The target is a helix-turn-helix transcriptional regulator from Chloroflexota, and the chain shown may be just one domain of the protein. The site considered here combines helical surface with loops, including the N-terminal stretch, and mixes nonpolar side chains with polar and charged ones.

Target sequence: MLNWNNPILDQVELGKRIRSARERVGMSQEALAEALGRDQKAMSEYETGKRKVPATDIPTFATILGVPFSYFFEGEFQMDELDQVLLQEFHTLPTTEDKHTALQAVRLISDTVRRHTPSRDE

The starting design, an 88-residue minibinder: SPPLSAAELAELALAAARARFREIFGEDPAASDDDDDDDEDDEEYYQTYLLSAMYQFYSSFQYEALEKGIPMTKESFASFLEDLAAQQ

Here is the predicted structure of the unmutated complex.
């Protein structure tokens, strides 16, 4: 279900994610700006949140910085030991159908948790 | 068709977001005004809308494709959009 009522994004957080990904690949602001066809001032303002990132740049950012599209909206979370164990178990599943079943089970749990306390934990 | 990469999905979601914006608001808001400003406020609103909408299209499609066990392709994305338009 799509929610069109308030499409506001945290541009400061989005800019921080772009900067983190850029630094991880060792790219300067100038190089990234050039690859996007933007000047360095615009790139600096994107990274600080002073200027809103155009949606048309997101696919290019994902390609250049080597991050999934969702990274810009969800960020990168630290994987703890349970996350890694879960991935190992998931990788041992023999078929795509088994993996889909596992994902459905996780979805049921996450839907239940989200239904109980939307955004009260901070 | 082969499964879409994350970048390809992002581009399809962007295209869907642009089409949705035109459906709701008519033409590009910057196109309705020419010289009052550098279109900074209208352009910023438009780009913010596109970002939110493309993420919603992308995440909803990815979620549905995983739930149904179908590959994420141009064809399944098109079907997703048709189904979504038929729902509330």
């Amino acid at each position: 279900m799509l929610n069109w009522n308030n499409p506001i994004l945290d541009q400061v957080e989005l800019g921080k994610r772009i900067r983190s990904a850029r630094e991880r690949v060792g790219m300067s602001q100038e190089a990234l700006a050039e690859a996007l066809g933007r000047d360095q001032k615009a790139m600096s303002e994107y990274e600080t949140g002073k200027r809103k990132v155009p949606a048309t740049d997101i696919p290019t950012f994902a390609t250049i910085l080597g991050v999934p599209f969702s990274y810009f909206f969800e960020g990168e979370f630290q994987m703890d030991e349970l996350d890694q164990v879960l991935l190992q178990e998931f990788h041992t599943l023999p078929t795509t159908e088994d993996k889909h079943t596992a994902l459905q089970a996780v979805r049921l749990i996450s839907d239940t948790v989200r239904r109980h306390t939307p955004s009260r934990d901070e | 068709s082969p499964p879409l990469s994350a970048a390809e999905l992002a581009e399809l979601a962007l295209a869907a977001a642009r089409a949705r914006f035109r459906e709701i608001f008519g033409e590009d808001p910057a196109a309705s005004d020419d010289d009052d400003d550098d279109d900074e406020d209208d352009e910023e609103y438009y780009q913010t809308y596109l970002l939110s909408a493309m993420y919603q299209f992308y995440s909803s499609f990815q979620y549905e494709a995983l739930e149904k066990g179908i590959p994420m392709t141009k064809e399944s994305f098109a079907s997703f959009l048709e189904d979504l338009a038929a729902q509330q």

All structures and binding effects described here are computed, and none has been measured. Each round is compared with the working design, the best one found up to that point.

Round one changes binder methionine 54 to tyrosine and glutamine 56 to asparagine. Met54 lies against the target's Ala55, Pro59 and Phe69, while Gln56 meets Leu2 and hydrogen-bonds to the backbone of Asn3. The pair is predicted to destabilize the complex and is dropped. The variant has no reliable placement on the target. A rigid ring may crowd the nonpolar patch, or the shorter amide may miss its partner.

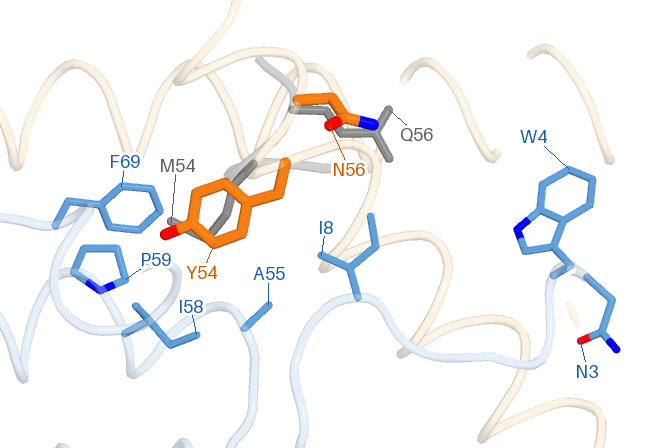
Methionine 54 to tyrosine and glutamine 56 to asparagine near target Asn3, Ala55, Pro59 and Phe69, with old side chains gray, new ones orange and target residues blue. Each close-up shows one of several predicted models, with close polar atoms joined by dashes; some don't hold up in repeat predictions, and the text doesn't count them.

Round two takes alanine 6 to serine and glutamate 44 to aspartate. Ala6 only grazes the target's Phe69, and Glu44 rests on its Lys52. Computed binding goes up, and both replacements enter the working design. Ser6 meets Pro68 and hydrogen-bonds to the Phe69 backbone, while Asp44 stays on Lys52. The new bond is a plausible cause, although the two changes are not tested separately.

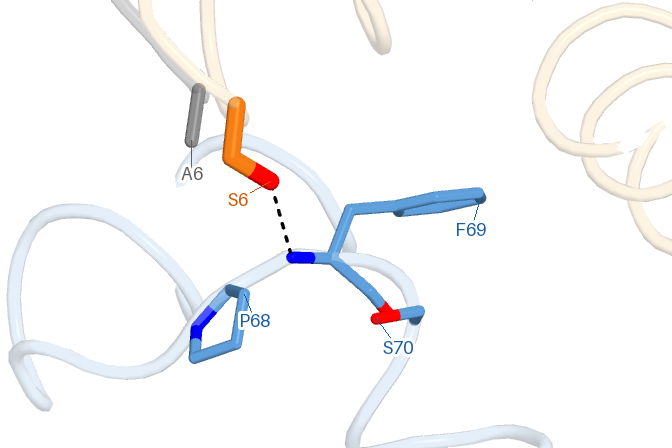
Alanine 6 to serine, with target Pro68, Phe69 and Ser70.

Next come alanine 7 to proline, methionine 54 to leucine and leucine 66 to lysine. Ala7 brushes the target's Pro59 and Thr63, Met54 covers the patch around Phe69, and Leu66 touches Leu103. Computed binding falls sharply, so none is kept. Again the binder cannot be placed with confidence. Proline may disturb the first helix, and branched leucine may fit less well than flexible methionine.

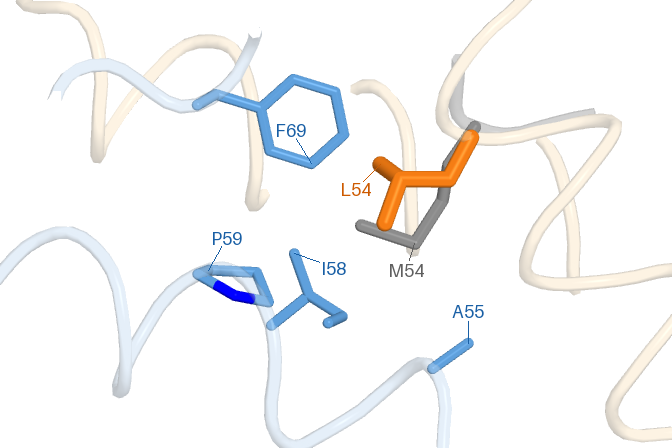
Methionine 54 to leucine, with target Ala55, Ile58, Pro59 and Phe69.

Round four changes leucine 51 to tyrosine, at a position touching the target's Leu9, Ala55, Ile58 and Phe73. This is predicted to stabilize the complex and is carried forward. Tyr51 keeps those neighbours, reaches Ile8, and hydrogen-bonds to Gln11 and the backbone of Val53. The pocket appears to suit a large nonpolar ring tipped with a hydroxyl.

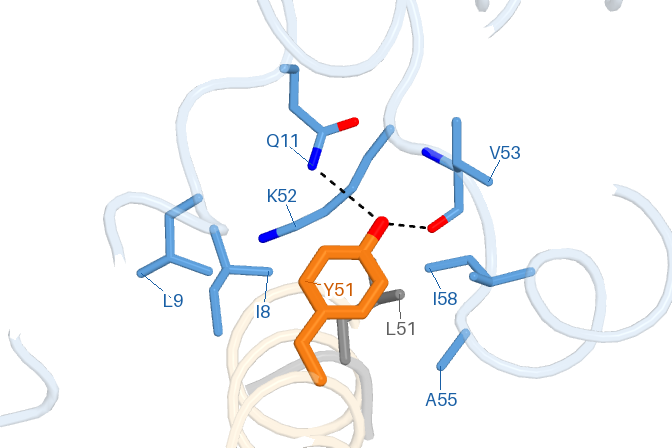
Leucine 51 to tyrosine, among target Ile8, Leu9, Gln11, Val53, Ala55 and Ile58.

In round five, threonine 48 goes to isoleucine and serine 52 to tyrosine. Thr48 hydrogen-bonds to the target's Lys52, whereas Ser52 has no lasting partner. The prediction is a strongly destabilized complex, and the pair is discarded. Ile48 loses touch with the target, and Tyr52 meets Asn6. The lost bond may matter, or the ring may be too bulky beside the N-terminal loop.

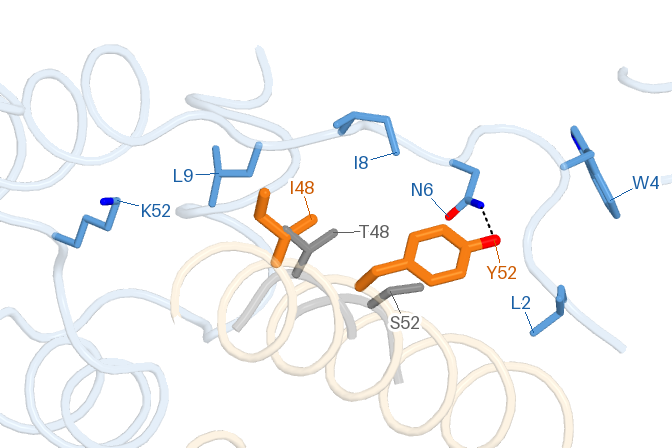
Serine 52 to tyrosine and threonine 48 to isoleucine, near target Trp4, Asn6, Ile8 and Lys52.

Round six combines tyrosine 51 to glutamate, serine 52 to phenylalanine and leucine 66 to glutamate. Tyr51 fills its pocket, Ser52 is free, and the backbone of Leu66 bonds to the target's His100. Computed binding drops steeply, leaving the working design unchanged. The binder shifts: Glu51 retains only Ile8 and Leu9, Phe52 finds Trp4, and Glu66 has no stable contact. A charge in place of the pocket-filling ring is probably costly.

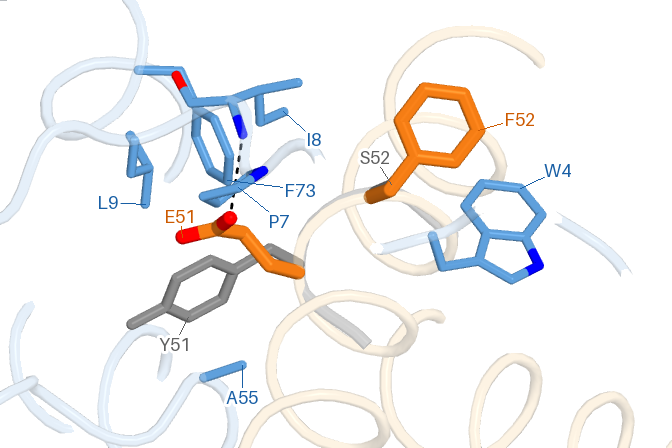
Tyrosine 51 to glutamate and serine 52 to phenylalanine near target Trp4, Ile8 and Leu9, with the old binder overlaid on the new pose.

Round seven tries leucine 50 to valine, methionine 54 to asparagine and leucine 66 to lysine. The old residues contact the target's Ala55, its Pro59 and Phe69, and its His100, respectively. These replacements are predicted to destabilize the complex greatly and are set aside. No dependable pose emerges. Short, polar asparagine seems ill suited to a nonpolar patch, though either companion could share the blame.

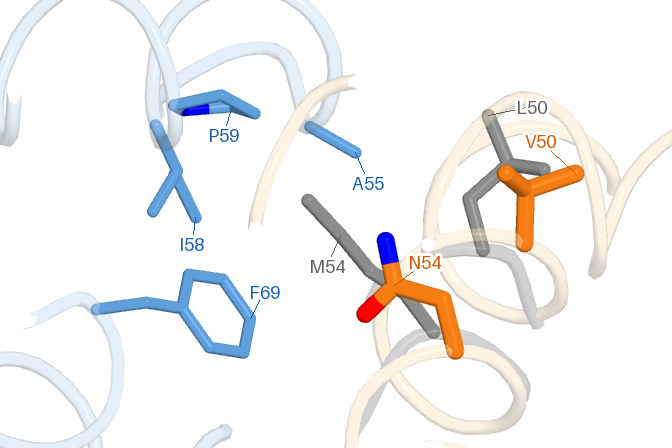
Methionine 54 to asparagine and leucine 50 to valine, overlaid on the earlier pose beside target Ala55, Pro59 and Phe69.

Round eight changes alanine 10 to glycine, where the methyl group sits against the target's Pro59 and Phe69. Computed binding rises, and the glycine stays. It makes only faint contact, but binder Ala7 now reaches the target's Ala62, and Met54 reaches Phe73. Glycine usually costs helix stability, yet removing the methyl may let the surfaces settle closer.

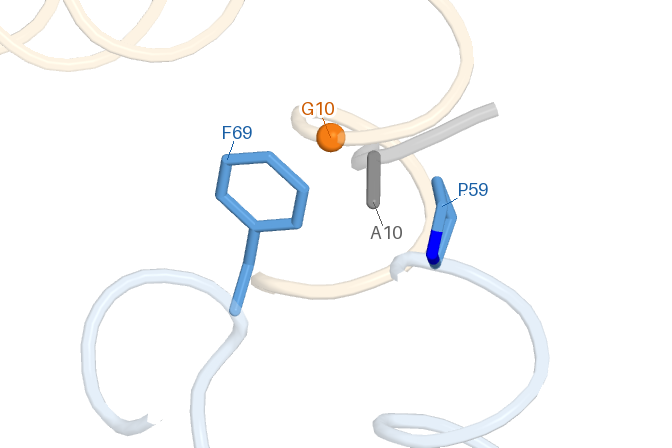
Alanine 10 to glycine, facing target Pro59 and Phe69.

Round nine brings proline 3 to leucine, leucine 14 to valine and leucine 66 to alanine. Pro3 has no regular partner, Leu14 touches the target's Ala55 and Thr56, and Leu66 touches Leu103. Together they are predicted to stabilize the complex, and all are adopted. Leu3 remains free, Val14 keeps the same neighbours, and Ala66 skims His100 and Leu103. Binder Tyr51 loses its bond to Gln11 but gains contact with the target's Leu14 and Val53. Smaller side chains may let the binder seat better, though no single replacement can be credited.

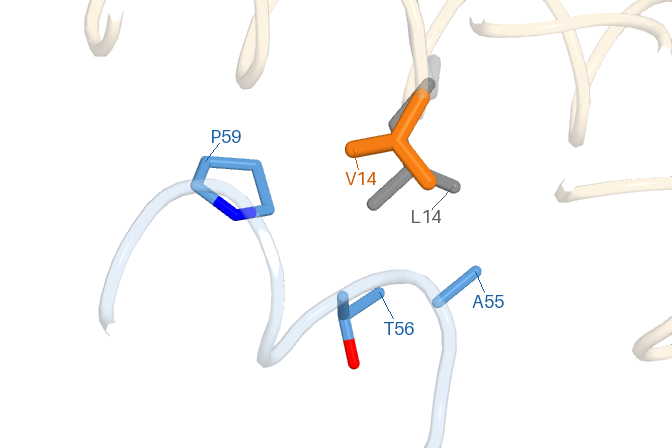
Leucine 14 to valine, with target Ala55, Thr56 and Pro59.

Round ten pairs leucine 50 to glutamate with tyrosine 63 to glutamine. Leu50 rests on the target's Ala55, and Tyr63 lies along Arg107 and hydrogen-bonds to it. Computed binding goes down, and neither is retained. Glu50 still touches Ala55, but Gln63 lets go of the target, and the shifted binder loses the bond from its Gln47 to the Ala55 backbone. Both the missing ring and the added charge could contribute.

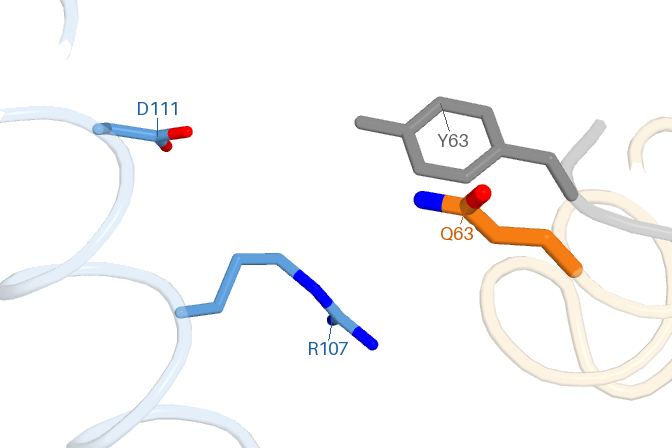
Tyrosine 63 to glutamine, with target Arg107 and Asp111.

Round eleven changes glutamine 47 to tyrosine and tyrosine 51 to valine. Gln47 touches the target's Lys52 and Pro54 and bonds to the Ala55 backbone, while Tyr51 occupies the adjoining pocket. The complex is predicted to be less stable, so the pair is rejected. Tyr47 bonds to Gln11 and the Val53 backbone, but Val51 reaches only Leu9 and Phe73. A ring one helical turn away apparently cannot stand in for the one at 51.

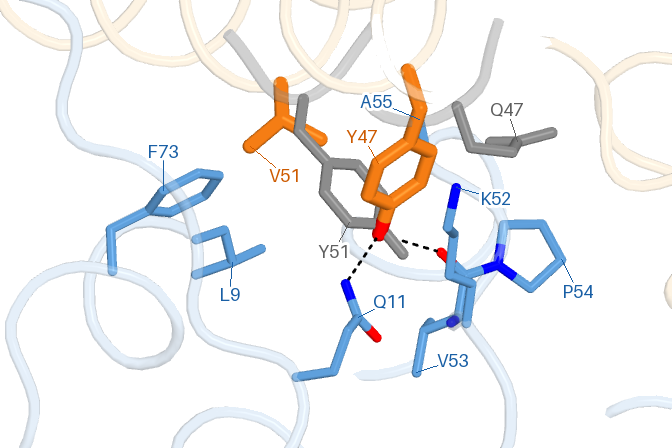
Glutamine 47 to tyrosine and tyrosine 51 to valine, among target Leu9, Gln11, Val53, Ala55 and Phe73.

Round twelve takes arginine 20 to lysine, tyrosine 49 to phenylalanine and serine 59 to lysine, all at positions lacking persistent target contact. Computed binding is essentially unchanged, and the working design stands. Lys20 and Phe49 meet the target's Trp4, and Lys59 forms a salt bridge with Glu74. Contacts lost around binder Tyr51 may offset these gains.

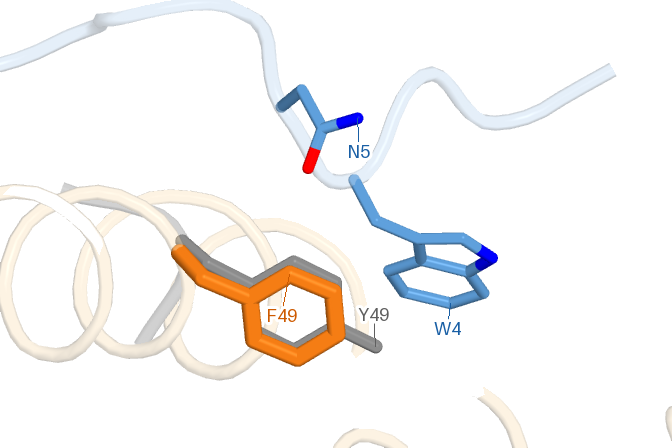
Tyrosine 49 to phenylalanine, with target Trp4 and Asn5.

Round thirteen changes glutamate 11 to alanine and leucine 50 to phenylalanine, residues touching the target's Pro59 and Ala55, respectively. Computed binding declines, and both are dropped. Each new residue keeps the old partner, but binder Gln47 loses Lys52, Pro54 and its bond to Ala55. The larger ring may displace this neighbour, although Ala11 cannot be ruled out.

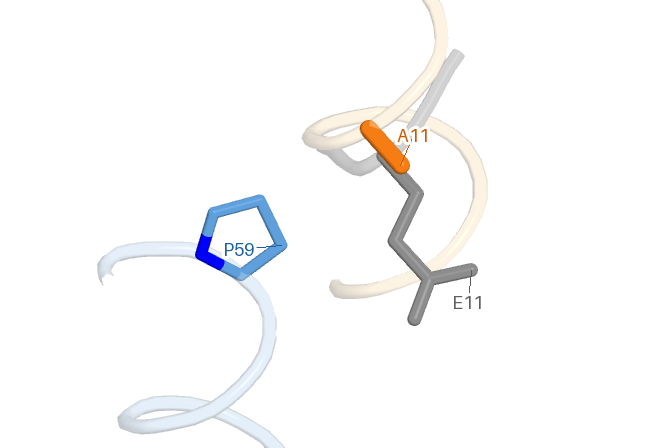
Glutamate 11 to alanine, beside target Pro59.

Round fourteen changes glutamate 67 to alanine, at the site of a salt bridge with the target's Arg107. Predicted stability is about the same, and the replacement is not adopted. Ala67 has no lasting contact, so the bridge seems to add little, perhaps because water competes for both charges.

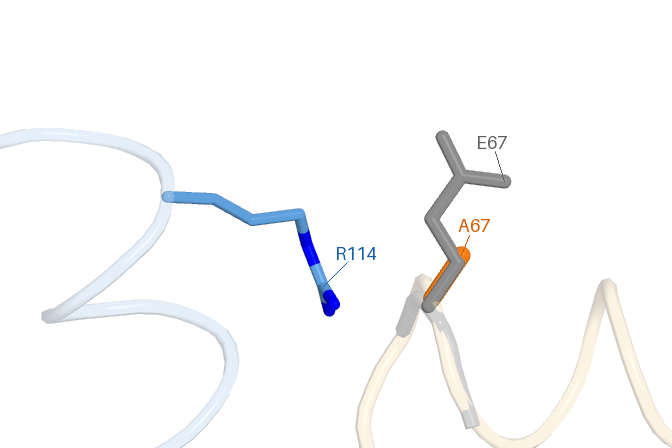
Glutamate 67 to alanine near target Arg114, with the old binder overlaid on the new pose.

In round fifteen, threonine 48, now only lightly touching the target's Lys52, goes to glutamine. Computed binding holds level, and Thr48 remains. Gln48 reaches Ile8, while binder Tyr51 trades contact with the target's Leu14 and Val53 for a bond to Gln11. These exchanges may cancel.

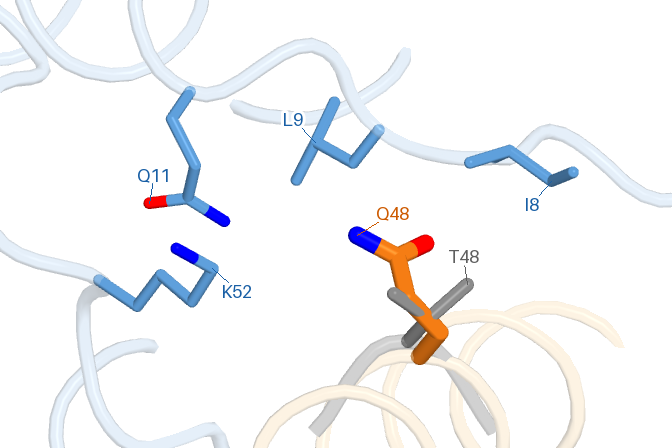
Threonine 48 to glutamine, with target Ile8, Leu9, Gln11 and Lys52.

Round sixteen changes serine 52 to valine, where the serine just brushes the target's Asn6. No clear change in stability is predicted, and the serine stays. Val52 touches Trp4. A modest side chain evidently fits here, whereas both variants with a ring at 52, each carrying other replacements, fare badly.

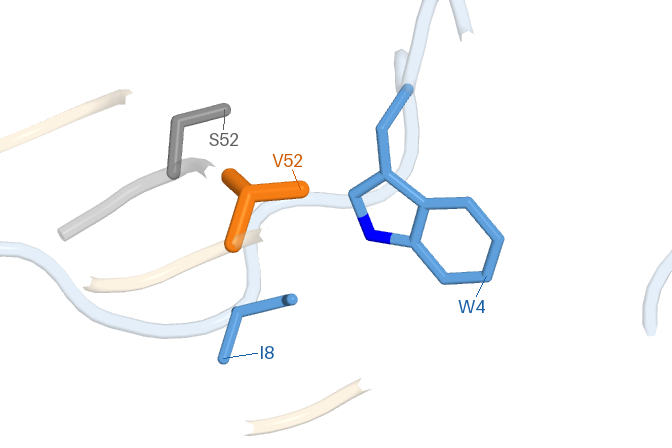
Serine 52 to valine, with target Trp4 and Ile8.

The best design overall is the one from round nine. It carries Leu3, Ser6, Gly10, Val14, Asp44, Tyr51 and Ala66, has a confidently modelled interface, and is predicted to bind far better than the start.

Final sequence: SPLLSSAELGELAVAAARARFREIFGEDPAASDDDDDDDEDDEDYYQTYLYSAMYQFYSSFQYEAAEKGIPMTKESFASFLEDLAAQQ

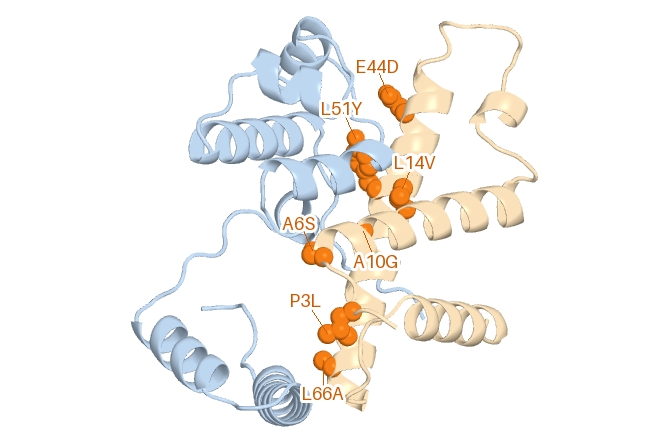
The final complex, with the target pale blue, the binder pale orange and side chains that differ from the start as orange spheres.

The predictions favor an interface centred on the binder's second helix. Position 51 wants tyrosine, filling the pocket by the target's Leu9, Ala55 and Ile58 and bonding to the Val53 backbone. Position 54 is best left as methionine against Pro59, Phe69 and Phe73, since every variant replacing it loses a reliable pose, though always alongside other changes. Around this core, the best design keeps Gln47 bonded to the backbone of the target's Ala55, Leu50 against that same residue, Tyr55 bonded to Glu74, Gln56 to Asn3, Tyr58 on Phe69 and Tyr63 on Arg107.

On the first helix, the predictions favor small residues: glycine at 10 and, less certainly, serine at 6 and valine at 14. They argue against a charged or small residue at 51 and, more tentatively, against rings at 52, charges at 66 and replacing Leu50. Added contacts with the target's Trp4 bring no computed gain, and the salt bridge from binder position 67 appears dispensable.